# Tuning a nanobody against a Paenibacillus DUF3024 protein

We start with a 118-residue nanobody that has no reliably predicted way of sitting on its target, a DUF3024 domain-containing protein from Paenibacillus. Nothing here is measured: structures and binding effects all come from a model.

Target: MDDFTKKRIQKIMDHYTENAVPEHVKSQMKISYKIRGNHVTLIEERQAFQSDKWVQLPVAQFRMDEKVWKVYWQDSKGKWYYIDDIDPNEDFETQLKIVDEGHNGMFWG

Starting nanobody: EVQLVESGGGLVQPGGSLRLSCTASGMISRIDTMGWYRQAPGNQRELAATINFIGRTNYADSVKGRFTISRDKNTVYLQMNSLKPEDTAVYYCHLILIRRDGSTTSYWGQGTQVTVSS

Predicted structure:
Amino acid sequence: MDDFTKKRIQKIMDHYTENAVPEHVKSQMKISYKIRGNHVTLIEERQAFQSDKWVQLPVAQFRMDEKVWKVYWQDSKGKWYYIDDIDPNEDFETQLKIVDEGHNGMFWG
Amino acid sequence: EVQLVESGGGLVQPGGSLRLSCTASGMISRIDTMGWYRQAPGNQRELAATINFIGRTNYADSVKGRFTISRDKNTVYLQMNSLKPEDTAVYYCHLILIRRDGSTTSYWGQGTQVTVSS
Repeated sequence: MDDFTKKRIQKIMDHYTENAVPEHVKSQMKISYKIRGNHVTLIEERQAFQSDKWVQLPVAQFRMDEKVWKVYWQDSKGKWYYIDDIDPNEDFETQLKIVDEGHNGMFWG
Repeated sequence: EVQLVESGGGLVQPGGSLRLSCTASGMISRIDTMGWYRQAPGNQRELAATINFIGRTNYADSVKGRFTISRDKNTVYLQMNSLKPEDTAVYYCHLILIRRDGSTTSYWGQGTQVTVSS
């Protein structure tokens, strides 16, 4: 994606991830993201019990394809699949909201 | 919705082995702990083994050294060796999700029968 779009996505995701969990949970869990090419990956990080190690667990991936954002989920083998009941949309924040709201328990249980 | 698919139970002679497996099907990616509980007739359901998302295990004293739990993402396995008649029970797959608000949710499988009989 171009630099302007990338900067916009970074601003959205910085704000989202800072506010994604309550303050009392942040010592055990945080939400982060990675951008690679046209892919934005939403990541849950958890601190293992009695460890300072944080483990990254992918939640969802947003893929830009022909000016629209498509939402993907990851299976137990680490493979990403398109979610066909989430329509592609030009508006990234619309797609992020669908994932944030859980989409019938798909993303957050 | 989360669905647990269990397999591997059955009838075996004392000293034999079985391998249970359980896969959390559906679109869940953030399972903290998976494991197995068992319930013999007339008894309360009890822990057999658990494994968390970083691979730390916990075993009931009655199975230590004979059972080995392992995990590959959303699939948990229980290798049961040197089986005894007292291991006869329904084995239930169990998983725990820790939600973003700090609350926990647990899910149970339907159970698989393990029978150790001479």

Residues are numbered sequentially along each chain, without an antibody scheme. Each round mutates the nanobody's running best and is compared with it.

## Round 1

Q: I28, in CDR1, has no dependable contacts yet. Weaker or stronger: the binder with I28K?

A: Stronger, the model predicts, and I28K is carried forward. The lysine only grazes target D100, E101 and W108, but its positive charge probably suits the two acids.

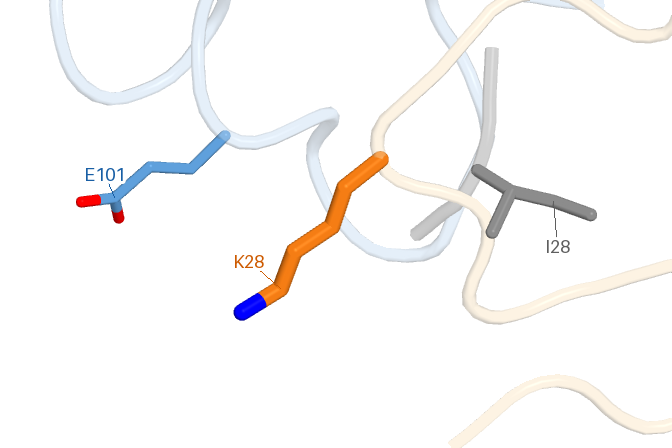
I28K near target E101, with the old side chain gray, the new one orange and target residues blue. These views use one predicted model apiece and draw its polar contacts as dashes; the text follows the consensus of the predictions, so the two can differ.

## Round 2

Q: M27, in CDR1, rests on target G105 and pairs with it backbone to backbone. Would you expect M27H to help engagement?

A: Yes, it should help greatly, and M27H joins the running best. Histidine packs against target G105 and W108, and its ring hydrogen-bonds to the G105 backbone, which methionine's side chain cannot do. Binder N74 also bonds to that backbone, suggesting a better-anchored loop.

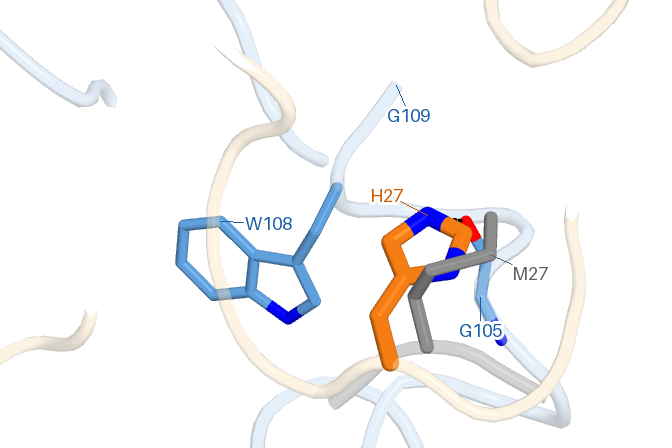
M27H with target G105, W108 and G109.

## Round 3

Q: In CDR2, F53 lies against target R46 and L57, and I54 against V55. In CDR3, R100 salt-bridges target D100 and contacts W108, while G102 skims V25. Is combining F53Y, I54L, R100Y and G102A harmful or helpful?

A: Very harmful in the prediction, with no reliable pose left. Losing the salt bridge is a plausible cause, though four simultaneous changes obscure the blame.

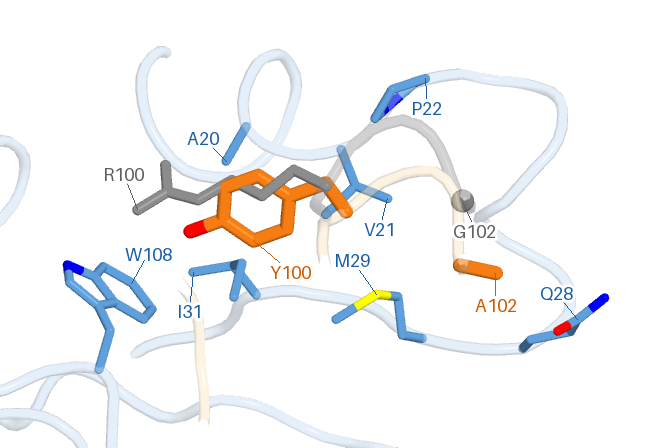
R100Y and G102A with target V21, M29 and W108.

## Round 4

Q: The backbone of G26, in CDR1, hydrogen-bonds to target N104. Weaker or stronger: the binder with G26S?

A: Much weaker, by prediction, and the model cannot place it confidently. This spot may need glycine's small size or unusual backbone angles.

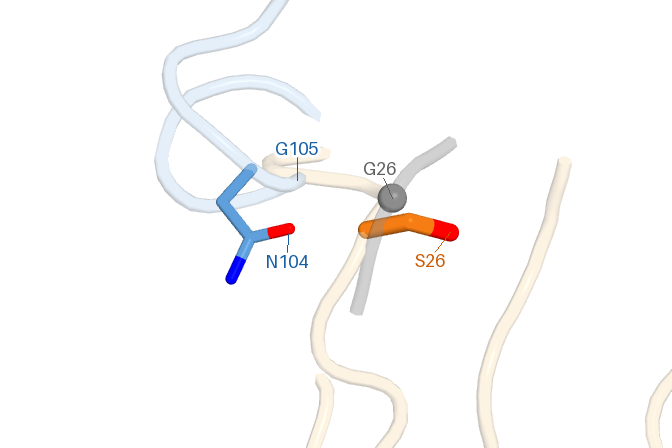
G26S overlaid on the earlier pose, with target N104 and G105.

## Round 5

Q: R100 bonds to both the side chain and backbone of target D100 and leans on W108. Would you expect R100V to help?

A: No, it should badly hinder engagement, and no dependable pose emerges. Valine is short and uncharged, so it presumably cannot replace arginine's hold on the acid.

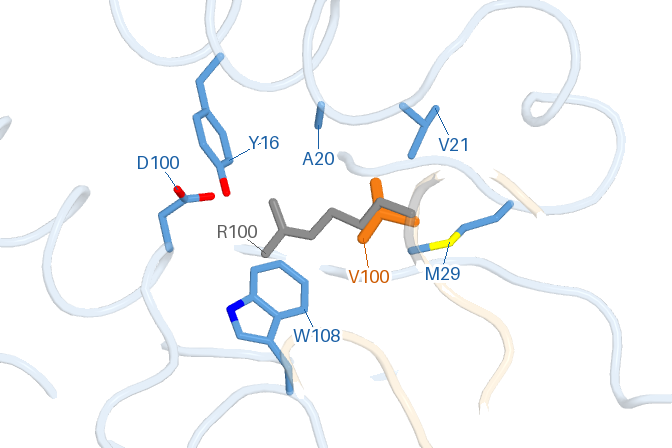
R100V with target Y16, D100 and W108.

## Round 6

Q: I31, in CDR1, only brushes target W108. Is I31Q harmful or helpful to the complex?

A: Strongly harmful, the model says, leaving the placement uncertain. So light a contact does not explain this; isoleucine may help shape the loop.

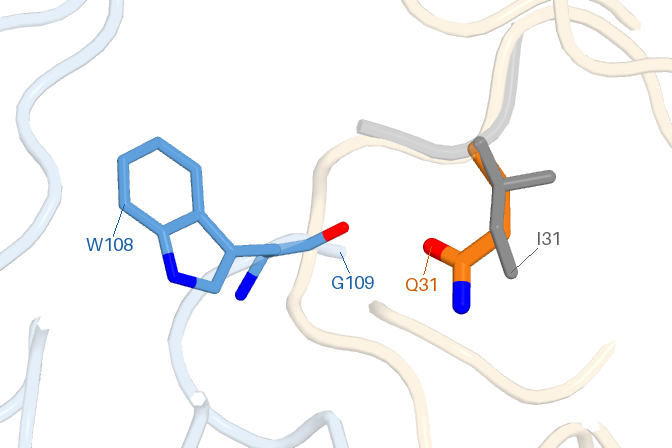
I31Q overlaid on the earlier pose, with target W108 and G109.

## Round 7

Q: F53 contacts target R46 and L57, and I54 contacts V55. In CDR3, I96 has no lasting contact and I98 grazes target R46. Weaker or stronger: the binder with F53W, I54D, I96T and I98F?

A: Stronger in the model, and all four enter the running best. W53 spans target R46, V55 and L57, while F98 packs against M29 and R46. D54 just reaches target F49, and T96 still lacks a partner. Binder R100 gains a hydrogen bond to target Y16. The larger rings probably cover the target's strands better, but no single mutation can be credited.

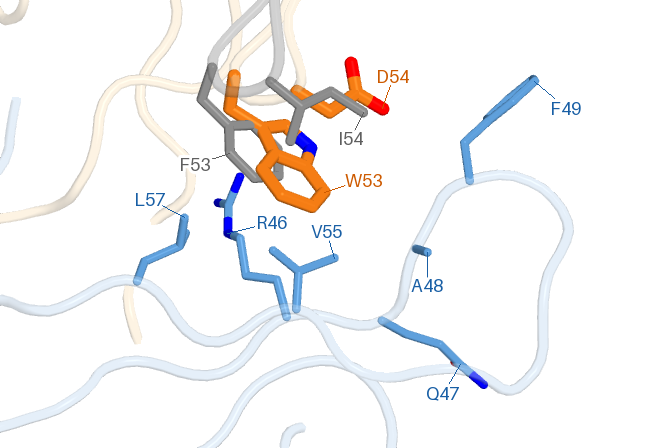
F53W and I54D with target R46, F49, V55 and L57.

## Round 8

Q: I31 now pairs backbones with target W108 and touches G109, and F98 covers M29 and R46. R100 holds target D100 and Y16, and the backbone of binder D101 bonds to H24. Would you expect I31R, F98G, R100K and D101P to help?

A: No, they should hinder engagement severely, and the binder docks differently. K100 keeps the salt bridge but loses target Y16, G98 touches little, and P101 meets target A20 and W108. R31 lands near target R46, where repulsion may add to the cost.

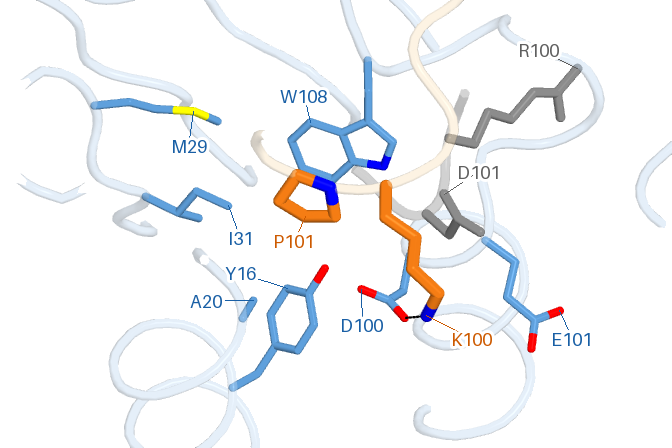
R100K and D101P with target Y16, A20, D100 and W108.

## Round 9

Q: In CDR1, G26 bonds to target N104, S29 skims W108, R30 salt-bridges E44, and I31 pairs with W108. Is combining G26R, S29T, R30N and I31V harmful or helpful?

A: Very harmful, as modelled. The pose shifts: R26 and T29 have no lasting partners, N30 bonds to the target W108 backbone, and V31 meets R46. Losing the salt bridge and binder H27's hold on target G105 probably both matter.

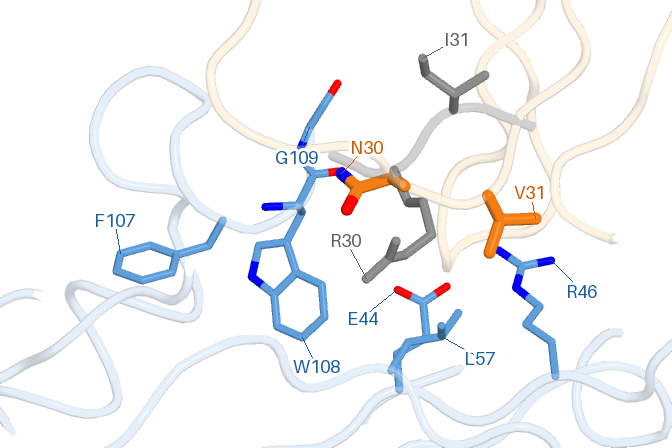
R30N and I31V with target E44, R46 and W108.

## Round 10

Q: G26 bonds to target N104, and R56, in CDR2, rests on F49. F98 covers target M29 and R46, and R100 holds D100 and Y16. Weaker or stronger: the binder with G26Q, R56M, F98Y and R100Y?

A: Far weaker, the model predicts, with no trustworthy pose. Replacing G26 or R100 alone was already costly, so we learn little about the other two mutations.

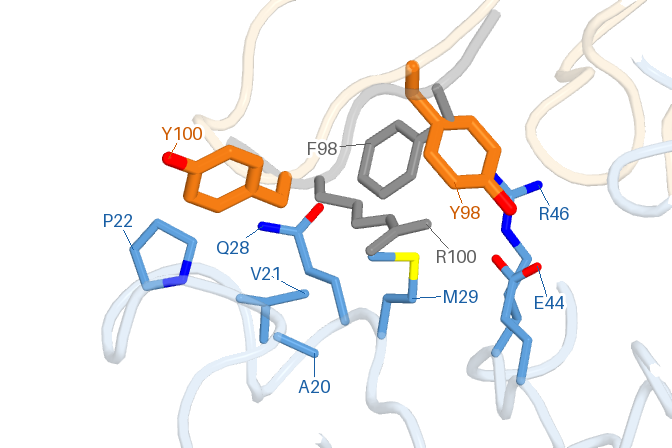
R100Y and F98Y overlaid on the earlier pose, with target V21, M29 and R46.

## Round 11

Q: H27 bonds to target G105, R56 contacts F49, F98 covers M29 and R46, and D101 bonds to H24. Would you expect H27Y, R56Y, F98N and D101S to help?

A: No, they should hinder it greatly, and the pose becomes uncertain. Tyrosine may not reproduce histidine's hydrogen bond, and asparagine offers less packing surface than phenylalanine, but neither effect is isolated.

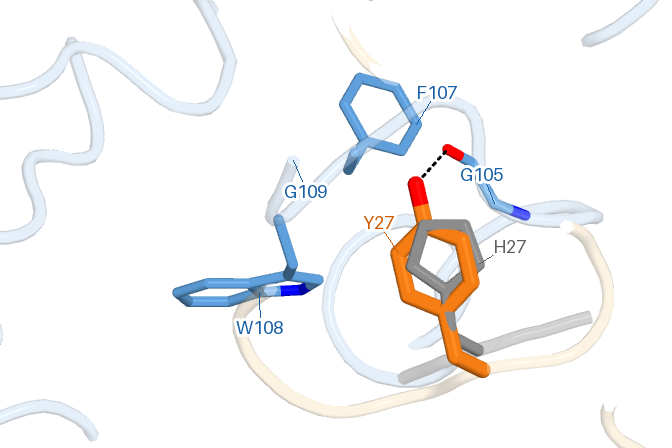
H27Y with target G105, F107 and W108.

## Round 12

Q: S29 makes only glancing contact with target W108. Is S29K harmful or helpful?

A: Markedly harmful, by prediction. Lysine bonds to the backbone of target P58 and Q74, but the binder shifts, breaking hydrogen bonds to N104 and G105. The new bonds apparently do not repay that loss.

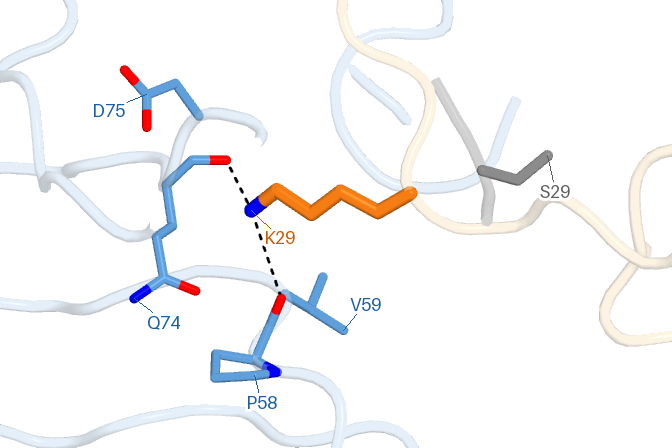
S29K with target P58 and Q74.

## Round 13

Q: K28 lies against target E101, I31 pairs with W108, F98 covers M29 and R46, and D101 bonds to H24. Weaker or stronger: the binder with K28W, I31T, F98Y and D101W?

A: Much weaker in the model, which finds no convincing placement. Losing K28's charge or disturbing I31 could contribute, but the causes cannot be separated.

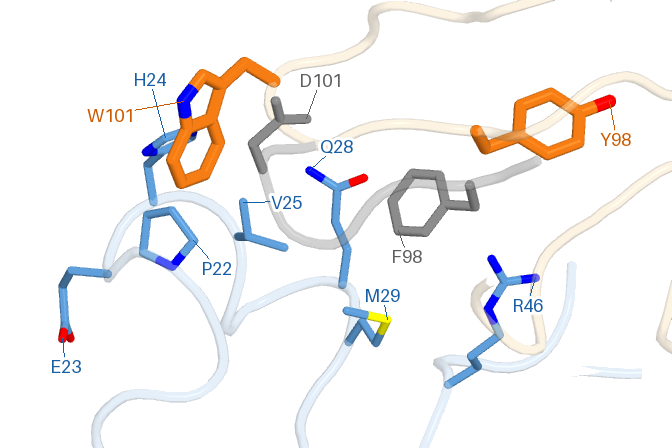
D101W and F98Y overlaid on the earlier pose, with target H24, M29 and R46.

## Round 14

Q: H27 holds target G105 and W108, and K28 touches E101. W53 spans target R46, V55 and L57, and F98 covers M29 and R46. Would you expect H27M, K28V, W53F and F98I to help?

A: No, they should hinder engagement sharply. In a shifted pose, M27 meets target M106 and G109, and V28 meets D75. F53 loses target L57, and I98 keeps only M29. Three mutations restore starting residues, probably undoing earlier gains.

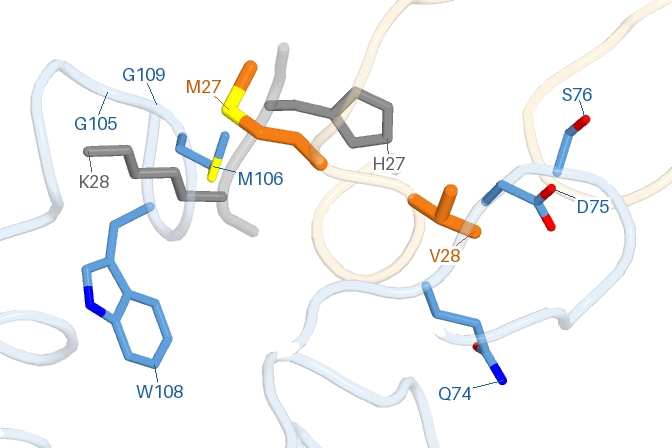
H27M and K28V with target D75, M106 and G109.

## Round 15

Q: K28 sits against target E101. Is K28E harmful or helpful to the complex?

A: Highly harmful, the model predicts. Glutamate finds no steady partner, the pose moves, and hydrogen bonds to target N104 and G105 break. Repulsion from target D100 and E101 is the likely reason.

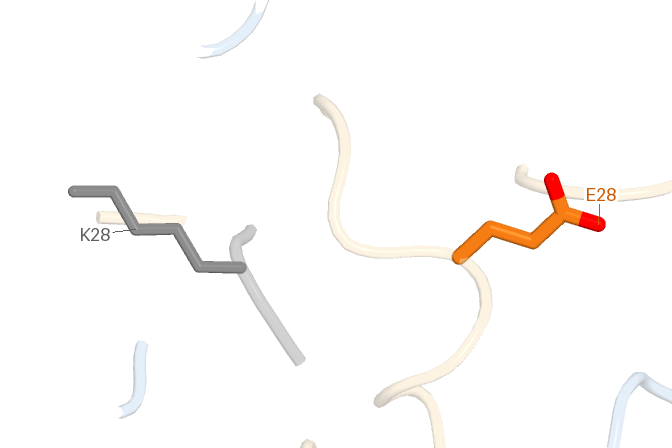
K28E, with no target residue close enough to draw.

## Round 16

Q: G26 meets target N104 through its backbone. Weaker or stronger: the binder with G26I?

A: Far weaker, as computed. Isoleucine only skims target G109, and the binder shifts, pulling H27 off target W108 and K28 off E101. As with serine, a side chain here seems incompatible with the loop's fit.

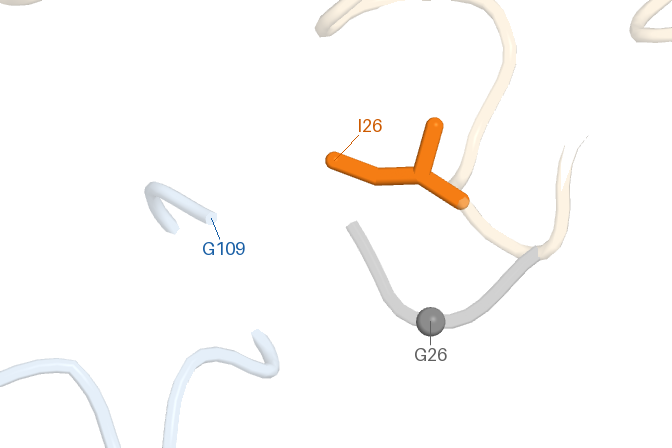
G26I with target G109.

## What this target wants

The overall best comes from round 7 and carries M27H, I28K, F53W, I54D, I96T and I98F. It has a confident modelled interface and is predicted to bind far better than the start.

Final nanobody: EVQLVESGGGLVQPGGSLRLSCTASGHKSRIDTMGWYRQAPGNQRELAATINWDGRTNYADSVKGRFTISRDKNTVYLQMNSLKPEDTAVYYCHLTLFRRDGSTTSYWGQGTQVTVSS

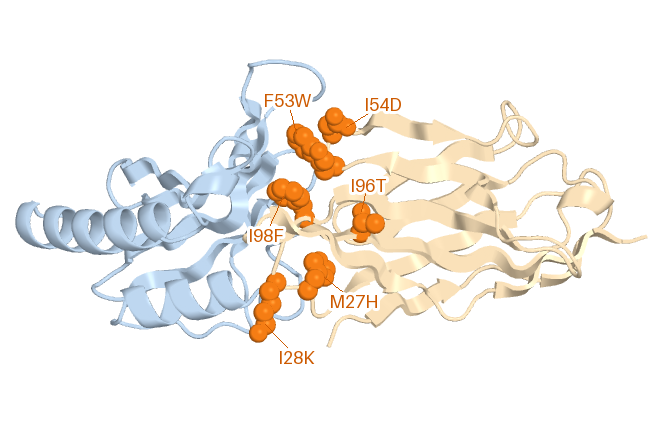
The final complex, with the target pale blue, the binder pale orange and side chains that differ from the start as orange spheres.

The predictions favor a CDR1 fitted closely to the target loop from N104 to G109: glycine at 26, a hydrogen-bonding histidine at 27 and isoleucine at 31, with serine preferred to lysine at 29.

They also favor complementary charges, with binder K28 beside target E101 and R100 on target D100. Binder R30 pairs with target E44, and binder D32 with target R46, though neither is tested alone.

Large aromatics at 53 and 98 appear to suit the target surface around M29, R46, V55 and L57, although that evidence comes from grouped mutations. Framework residues D72, K73 and N74 add contacts around target S76, Q74 and G105.

The predictions argue against any side chain at 26, an acid at 28, replacing R100, and new contacts that cost the hydrogen bonds to target N104 and G105.